# Nanobody mutations against a Streptosporangiaceae mRNA interferase

The starting design is a 113-residue nanobody that sits against a strand and neighbouring loops of its target, an mRNA interferase from Streptosporangiaceae. All structures and binding outcomes here are computed predictions, not assay results.

Target sequence: MLELRRGDIVYVFLHGRVGFERNDDHYVNGRPALVIQNDGGNSRRSQTIVATLTGARAYKNKPTQVLVGKEELGAGGKDSVIDCGDILTIDRRRINECMGVWASLSPSTMRAVDAALQKSLALPRTS

Starting design: DVQLVESGGGLVQPGGSLRLSCAASESIFRNHAMAWYRQGPGEQRELVAVIAVSGEAEYADSVKGRFTISRDNAKNMVYLLMSNLRPEDTAVYYCNRRNRDPWGQGTQVTVSS

Modelled complex:
């Protein structure tokens, strides 16, 4: 079983989704996703909470989006957008263990993610 | 307790080859993509290559076609085969599970006439 931490990038299988819900079409290894659940939940639950990633072409400068450079995601990877409007609770069995924990985001990128989540969920600013 | 040990560096002429090895503890290695980084004199540490648990690999543009990353999951080993080495490849090379503590001491590669 993978040890997950908030800020980890994993690949997830999202088959069986409907309508405009994000799925893993076009993603042989599953869709890249950011673990956003707190580590207490990550250590105890069979489920985790993720925000999906998509290509940088989808960036529209929304306060709910965070650009992540290819330097942080992979040596030959692509610039991506973390879509904090696309938050999912998933069973851990959806995680592609053959890919494993692919990357972990920097604290500065995670602070941008925190701000985007606050905006997406209409949470009050805490600082 | 040493949990990452890089080895295999040395002095080599331009155009030469070296194979770097990294021994990692199971707790660092298991279920993680592993990577090689390098840091030249006065430079920041940069990502060179990444390998998934399954063996799928990605490379920085500067080394693509010359370097090959591989892993042995049974032995908790990661390797970097470096070919056609150039003076700009001179650096201390580190293996890691994607920029997370702990780091090893690294292994020096020097490419010089």
């Amino acid at each position: 079983m993978l040890e997950l931490r908030r800020g980890d990038i994993v690949y997830v299988f999202l088959h069986g989704r409907v309508g405009f819900e994000r799925n893993d079409d076009h993603y042989v290894n599953g869709r890249p996703a950011l673990v956003i659940q707190n580590d207490g939940g990550n250590s105890r639950r069979s489920q985790t909470i993720v925000a999906t990633l998509t290509g940088a072409r989808a960036y529209k400068n929304k306060p709910t989006q965070v650009l992540v450079g290819k330097e942080e995601l992979g040596a030959g990877g692509k610039d991506s957008v973390i879509d904090c409007g696309d938050i999912l609770t998933i069973d851990r069995r959806r995680i592609n263990e053959c890919m494993g924990v692919w990357a972990s985001l920097s604290p500065s990128t995670m602070r941008a993610v925190d701000a985007a989540l606050q905006k997406s969920l209409a949470l009050p600013r805490t600082s | 307790d040493v949990q990452l040990v890089e080895s295999g560096g040395g002095l080599v002429q331009p155009g030469g080859s070296l194979r770097l090895s990294c021994a990692a503890s199971e707790s660092i290695f298991r279920n993680h993509a592993m990577a090689w980084y390098r840091q030249g004199p006065g430079e920041q540490r940069e990502l060179v290559a990444v390998i998934a648990v399954s063996g799928e690999a990605e490379y920085a543009d500067s080394v693509k076609g010359r370097f090959t990353i591989s892993r042995d999951n049974a032995k908790n080993m990661v390797y970097l085969l470096m070919s056609n080495l150039r003076p700009e490849d001179t650096a201390v090379y580190y293996c890691n599970r994607r920029n997370r503590d702990p780091w090893g001491q690294g292994t020096q590669v020097t490419v010089s006439s």

Numbering is sequential along each chain, with no antibody scheme. In CDR1, Asn31 and Ala33 form backbone hydrogen bonds with target Val101, and in CDR2, Val53 and Ser54 do the same with target Cys98. Binder Ala33, Val50, Ala52 and Glu58 gather around target Trp102, while framework Leu47 rests on target Gly74 and Ala75. CDR3 brings arginines alongside target Arg5, Asp8, Ala103 and Ser104.

Candidate 1. Val53 to Tyr is combined with Glu58 to His. Val53 lies against target Cys98 and Met99, while Glu58 touches target Gly76 and Trp102 and hydrogen bonds to the Gly77 backbone. Carrying both mutations, the binder is predicted to bind less well than the starting design. It cannot be placed reliably on the target, so contacts offer no explanation and neither mutation can be singled out.

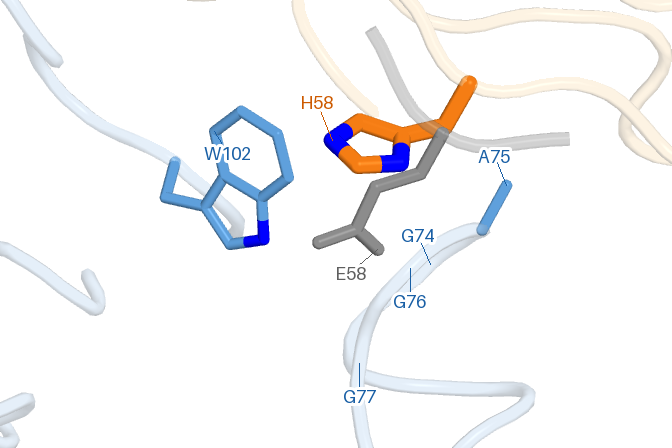
Glu58 to His, with the old side chain gray, the new one orange, and target residues including Gly76, Gly77 and Trp102 blue. In every panel, a dashed line is a polar contact in that particular model; some don't hold up in repeat predictions, and the text doesn't count them.

Candidate 2. Ser54 to Gly removes a side chain that rests on target Cys98. Following this mutation, the binder is expected to bind far more tightly than the starting design. Gly54 gives up that packing but keeps the backbone hydrogen bond. Glycine allows backbone angles that other residues disfavor, which may let CDR2 meet the target with less strain. The mutation is carried forward.

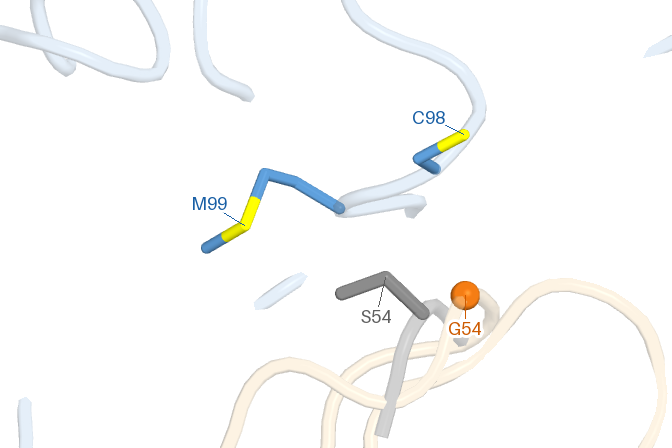
Ser54 to Gly beside target Cys98 and Met99.

Candidate 3. Ala33 to Asp changes a residue that pairs with the backbone of target Val101 and touches Trp102. In the prediction, it hurts binding severely compared with the best design so far. No dependable pose emerges. A likely reason is that the carboxylate needs more room than a methyl group and is costly to bury against tryptophan.

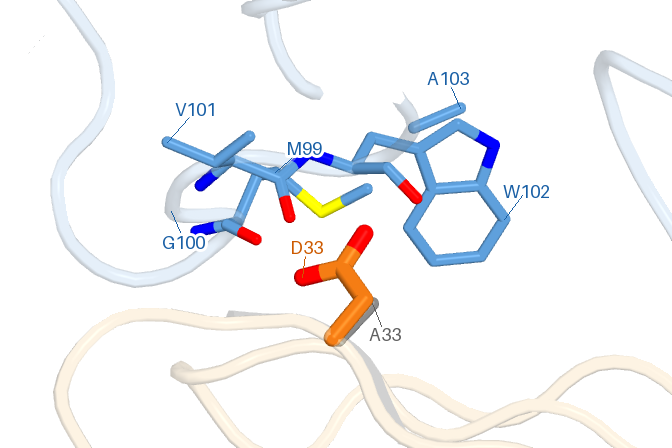
Ala33 to Asp, laid onto the earlier design's pose, near target Val101 and Trp102.

Candidate 4. Val53 to Tyr is now made alone, at a residue whose backbone bonds to target Cys98. Applied to the best design so far, it is predicted to be detrimental to binding. Tyr53 only grazes target Glu97, Cys98 and Met99, and the hydrogen bond is gone. The large ring may keep the two backbones from lining up.

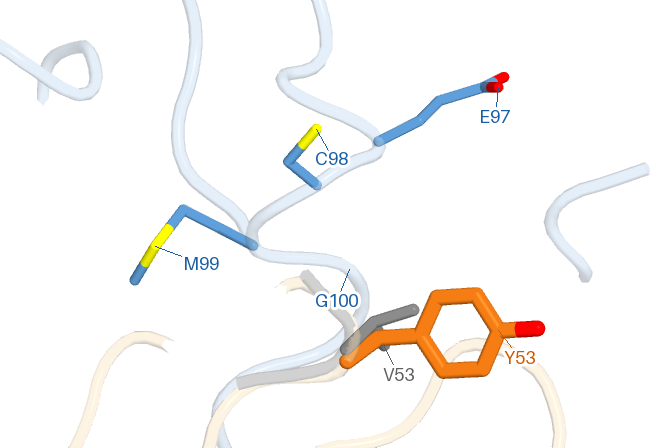
Val53 to Tyr near target Glu97, Cys98 and Met99.

Candidate 5. Glu56 to Leu comes with Asn99 to Thr. Glu56 only brushes target Asn29 and Met99, and binder Asn99 has no consistent contact. Carrying the pair, the binder improves on the best design so far in computed binding. Leu56 remains marginal, but Thr99 settles against target Ser104. Binder Arg98 gains a backbone hydrogen bond with that serine, while Arg100 trades its bond to it for contact with target Pro107. A better seated CDR3 could explain the gain, though neither mutation is tested alone. Both are kept.

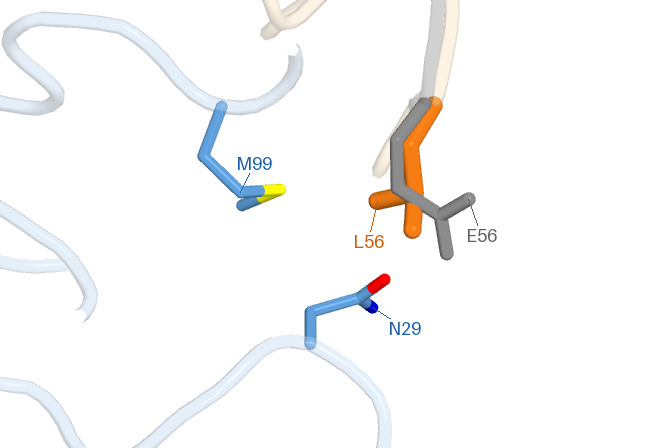
Glu56 to Leu near target Asn29 and Met99.

Candidate 6. Ala52 to Ser is paired with Thr99 to Pro. Ala52 sits against target Met99 and Trp102, and Thr99 against target Ser104. Following these mutations, the binder is expected to bind less tightly than the best design so far. Ser52 keeps its packing and bonds to the target Cys98 backbone, but Pro99 scarcely reaches Ser104. Binder Arg98 shifts from target Leu73 and Ala103 toward Ser104, Asp8 and the like-charged Arg5, and Val53 loses target Met99. The new polar contacts, including a salt bridge to Asp8, apparently do not repay the lost packing.

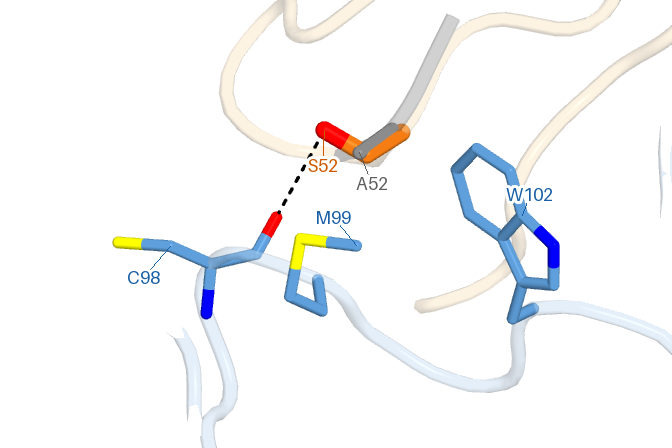
Ala52 to Ser with target Cys98, Met99 and Trp102.

Candidate 7. Val53 to His replaces a residue that bonds to the target Cys98 backbone and touches Met99. Evaluated against the best design so far, it hurts predicted binding. His53 loses the bond and only skims target Glu97 through Met99, although Leu56 gains contact with that methionine. As with tyrosine, a ring seems to suit this loop less well than compact, branched valine.

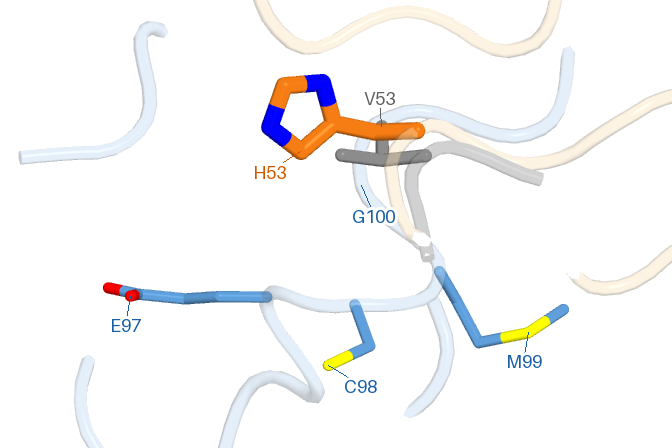
Val53 to His near target Glu97, Cys98 and Met99.

Candidate 8. Gly54 to Tyr is made with Glu58 to Trp. Gly54 bonds to the target Cys98 backbone, and Glu58 lies on target Trp102. Applied to the best design so far, the pair is predicted to weaken binding. Tyr54 keeps the bond and adds packing on Cys98, Trp58 moves from Trp102 to target Ala75 and Gly76, and Val53 loses target Met99. Giving up either glycine's flexibility or the Trp102 contact could be responsible.

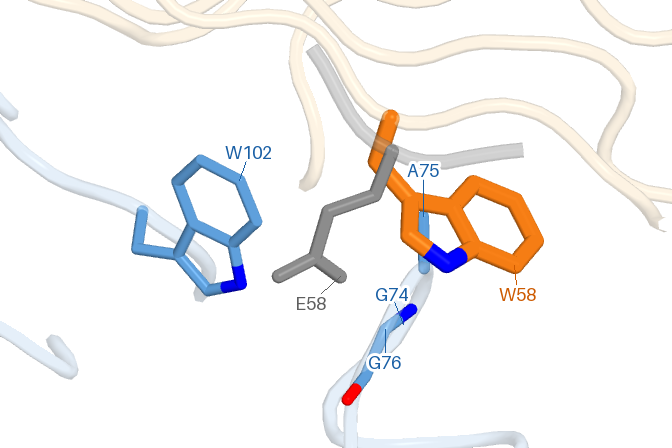
Glu58 to Trp with target Ala75, Gly76 and Trp102.

Candidate 9. Ala52 to Val enlarges a side chain that touches target Met99 and Trp102. With it, the binder's predicted binding is greatly impaired relative to the best design so far. Val52 still touches both residues, but Val53 loses target Met99 and Glu58 loses target Trp102. The two extra methyl groups probably act as a wedge, lifting the neighbouring parts of CDR2 away.

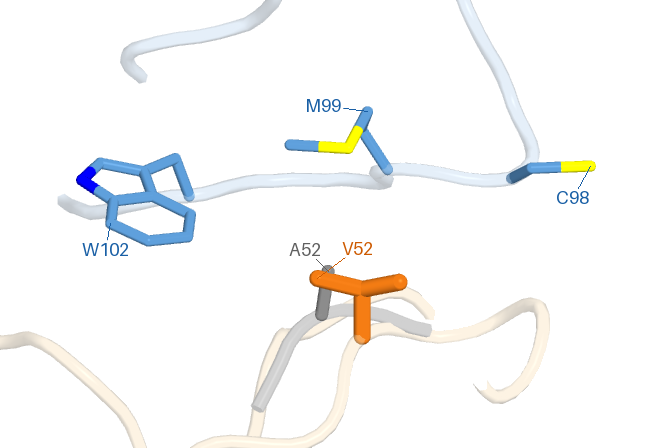
Ala52 to Val with target Cys98, Met99 and Trp102.

Candidate 10. Glu58 to Arg reverses the charge of a residue lying on target Trp102. Following this mutation, the binder is expected to bind about as tightly as the best design so far. Arg58 also lies on Trp102, and binder Arg30 gains a salt bridge with target Glu3. This suggests that packing matters more than charge at position 58. The mutation is not kept.

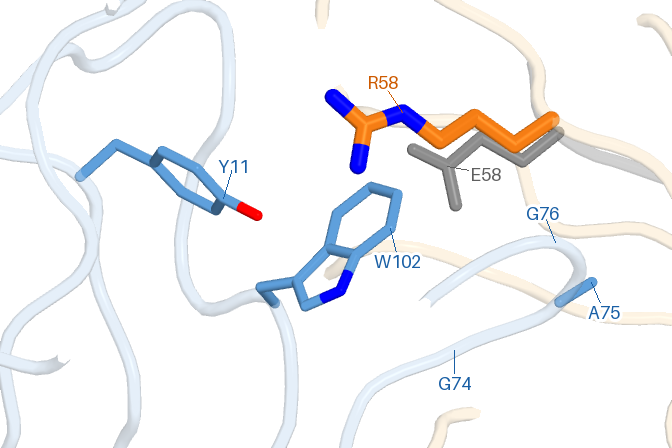
Glu58 to Arg with target Tyr11, Gly76 and Trp102.

Candidate 11. Arg98 to Val shortens a CDR3 residue that touches target Leu73 and Ala103 and hydrogen bonds to the backbones of Leu73 and Ser104. Compared with the best design so far, it helps computed binding. Val98 keeps the Ala103 contact and the Ser104 bond. Val50 gains target Gly74 and Glu58 bonds to the target Gly76 backbone, while Thr99 and Arg100 lose their packing on target Ser104 and Pro107. Valine favors an extended backbone and may support pairing with the target strand while letting the nearby loop sit closer. It is carried forward.

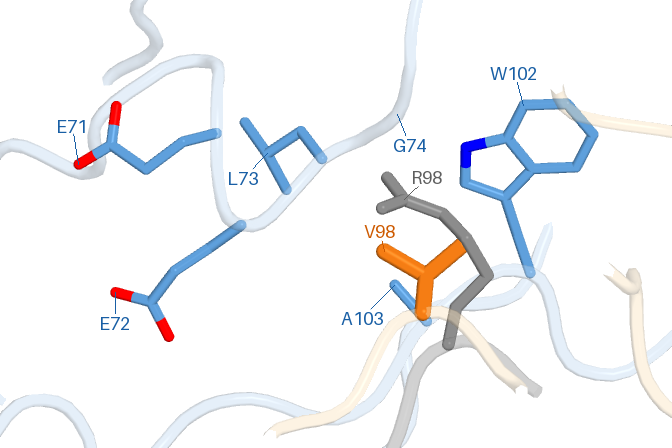
Arg98 to Val with target Leu73, Gly74, Trp102 and Ala103.

Candidate 12. Asn31 to Tyr accompanies Glu58 to Thr. Asn31 touches target Leu2 and bonds to Val101, while Glu58 contacts target Gly76 and Trp102. Applied to the best design so far, the pair is predicted to be roughly neutral for binding. Tyr31 keeps its backbone bond and spreads over target Met1, Leu2 and Glu3. Thr58 stays on Trp102 and bonds to the target Ala75 backbone. Both positions appear tolerant, though opposing effects could cancel. Neither mutation is kept.

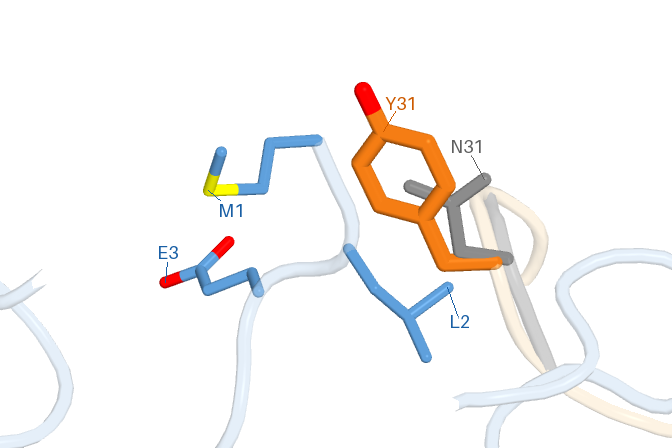
Asn31 to Tyr beside target Met1, Leu2 and Glu3.

Candidate 13. His32 to Tyr and Ala33 to Tyr alter neighbours that both contact target Val101, with Ala33 also touching target Trp102. Carrying both, the binder falls far below the best design so far in predicted binding. Its position on the target becomes uncertain. A ring at position 33 plausibly obstructs the backbone pairing, but Tyr32 may contribute too.

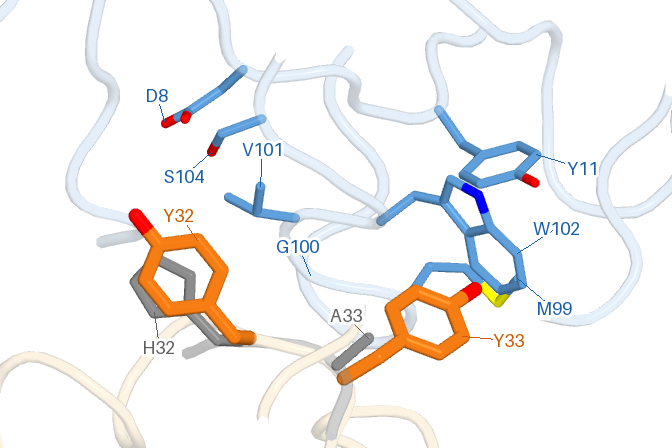
His32 to Tyr and Ala33 to Tyr with target Asp8, Tyr11, Val101 and Trp102.

Candidate 14. Ala33 to Met is joined by Val50 to Glu. Both original residues touch target Trp102, and Val50 also covers target Gly74 and Ala75. Following these mutations, the binder is expected to bind far less tightly than the best design so far. There is no trustworthy pose to inspect. Crowding at position 33 and a buried charge at position 50 are both plausible causes.

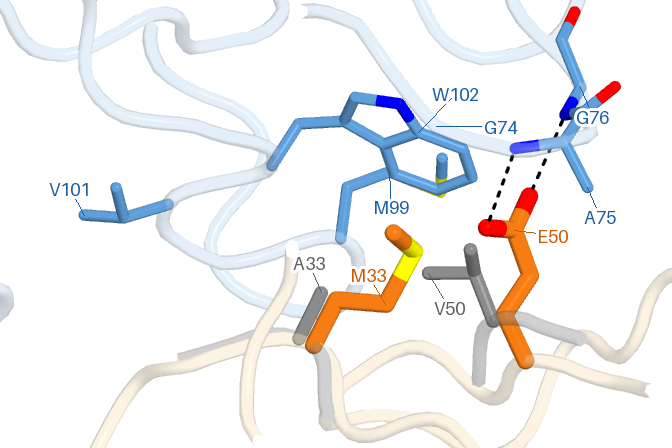
Ala33 to Met and Val50 to Glu with target Gly74, Ala75, Val101 and Trp102.

Candidate 15. Ala33 to Leu and Ala52 to Met enlarge the two alanines that touch target Trp102. Evaluated against the best design so far, they hurt predicted binding badly. No clear binding arrangement is found. Both new side chains are hydrophobic, so size is the likelier problem, in line with the result for Val52.

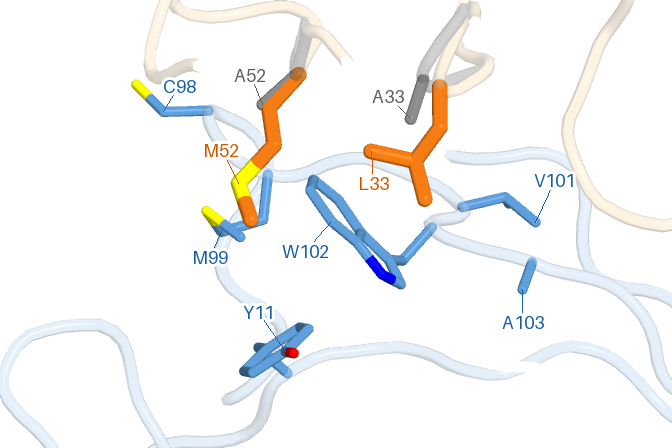
Ala33 to Leu and Ala52 to Met, laid onto the earlier design's pose, with target Met99, Val101 and Trp102.

Candidate 16. Leu56 to Val is made with Val98 to Asn. Leu56 lightly touches target Asn29 and Met99, while Val98 rests on target Ala103 and bonds to Ser104. Applied to the best design so far, the pair is predicted to be detrimental to binding. Val56 gains packing on target Met99 as Val53 loses it. Asn98 keeps valine's contacts and adds a bond to the target Trp102 backbone, and Thr99 regains target Ser104. These contacts do not readily explain the decline.

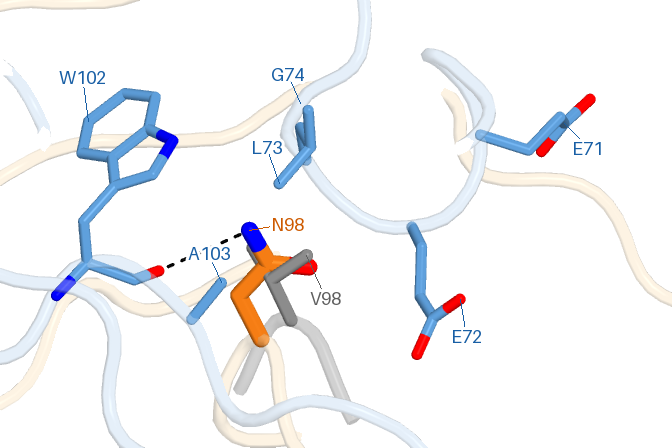
Val98 to Asn with target Leu73, Trp102 and Ala103.

The best design overall is candidate 11, which carries Ser54 to Gly, Glu56 to Leu, Arg98 to Val and Asn99 to Thr. It is predicted to bind far better than the starting design, and its interface is modelled with confidence.

Final design: DVQLVESGGGLVQPGGSLRLSCAASESIFRNHAMAWYRQGPGEQRELVAVIAVGGLAEYADSVKGRFTISRDNAKNMVYLLMSNLRPEDTAVYYCNRVTRDPWGQGTQVTVSS

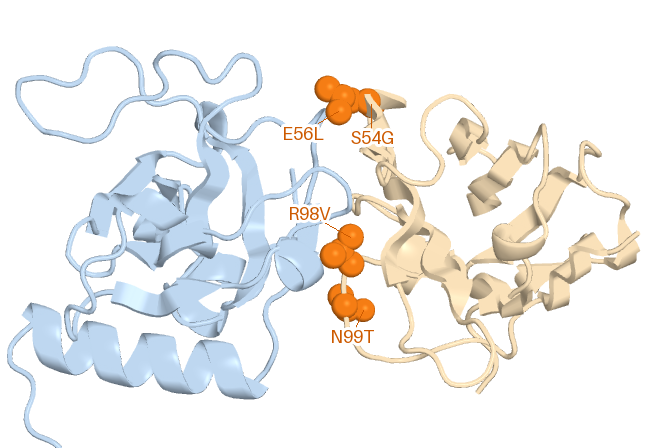
The whole final complex, with the target pale blue, the binder pale orange and the side chains that differ from the start as orange spheres.

Against this target, the predictions favor backbone pairing supported by compact side chains. Binder positions 31 and 33 pair with target Val101, positions 53 and 54 with target Cys98, and position 98 with target Ser104. Glycine is preferred at 54, and valine at 53 and 98. Around target Trp102, the favored binder residues are alanine at 33 and 52, valine at 50, and a side chain at 58 that maintains contact, whatever its charge. Leu56 and Thr99 are supported as a pair, though neither makes a steady contact in the final complex. The predictions argue against bulk or negative charge at 33, larger residues at 52 and rings at 53, and added hydrogen bonds or salt bridges do not by themselves signal a better design.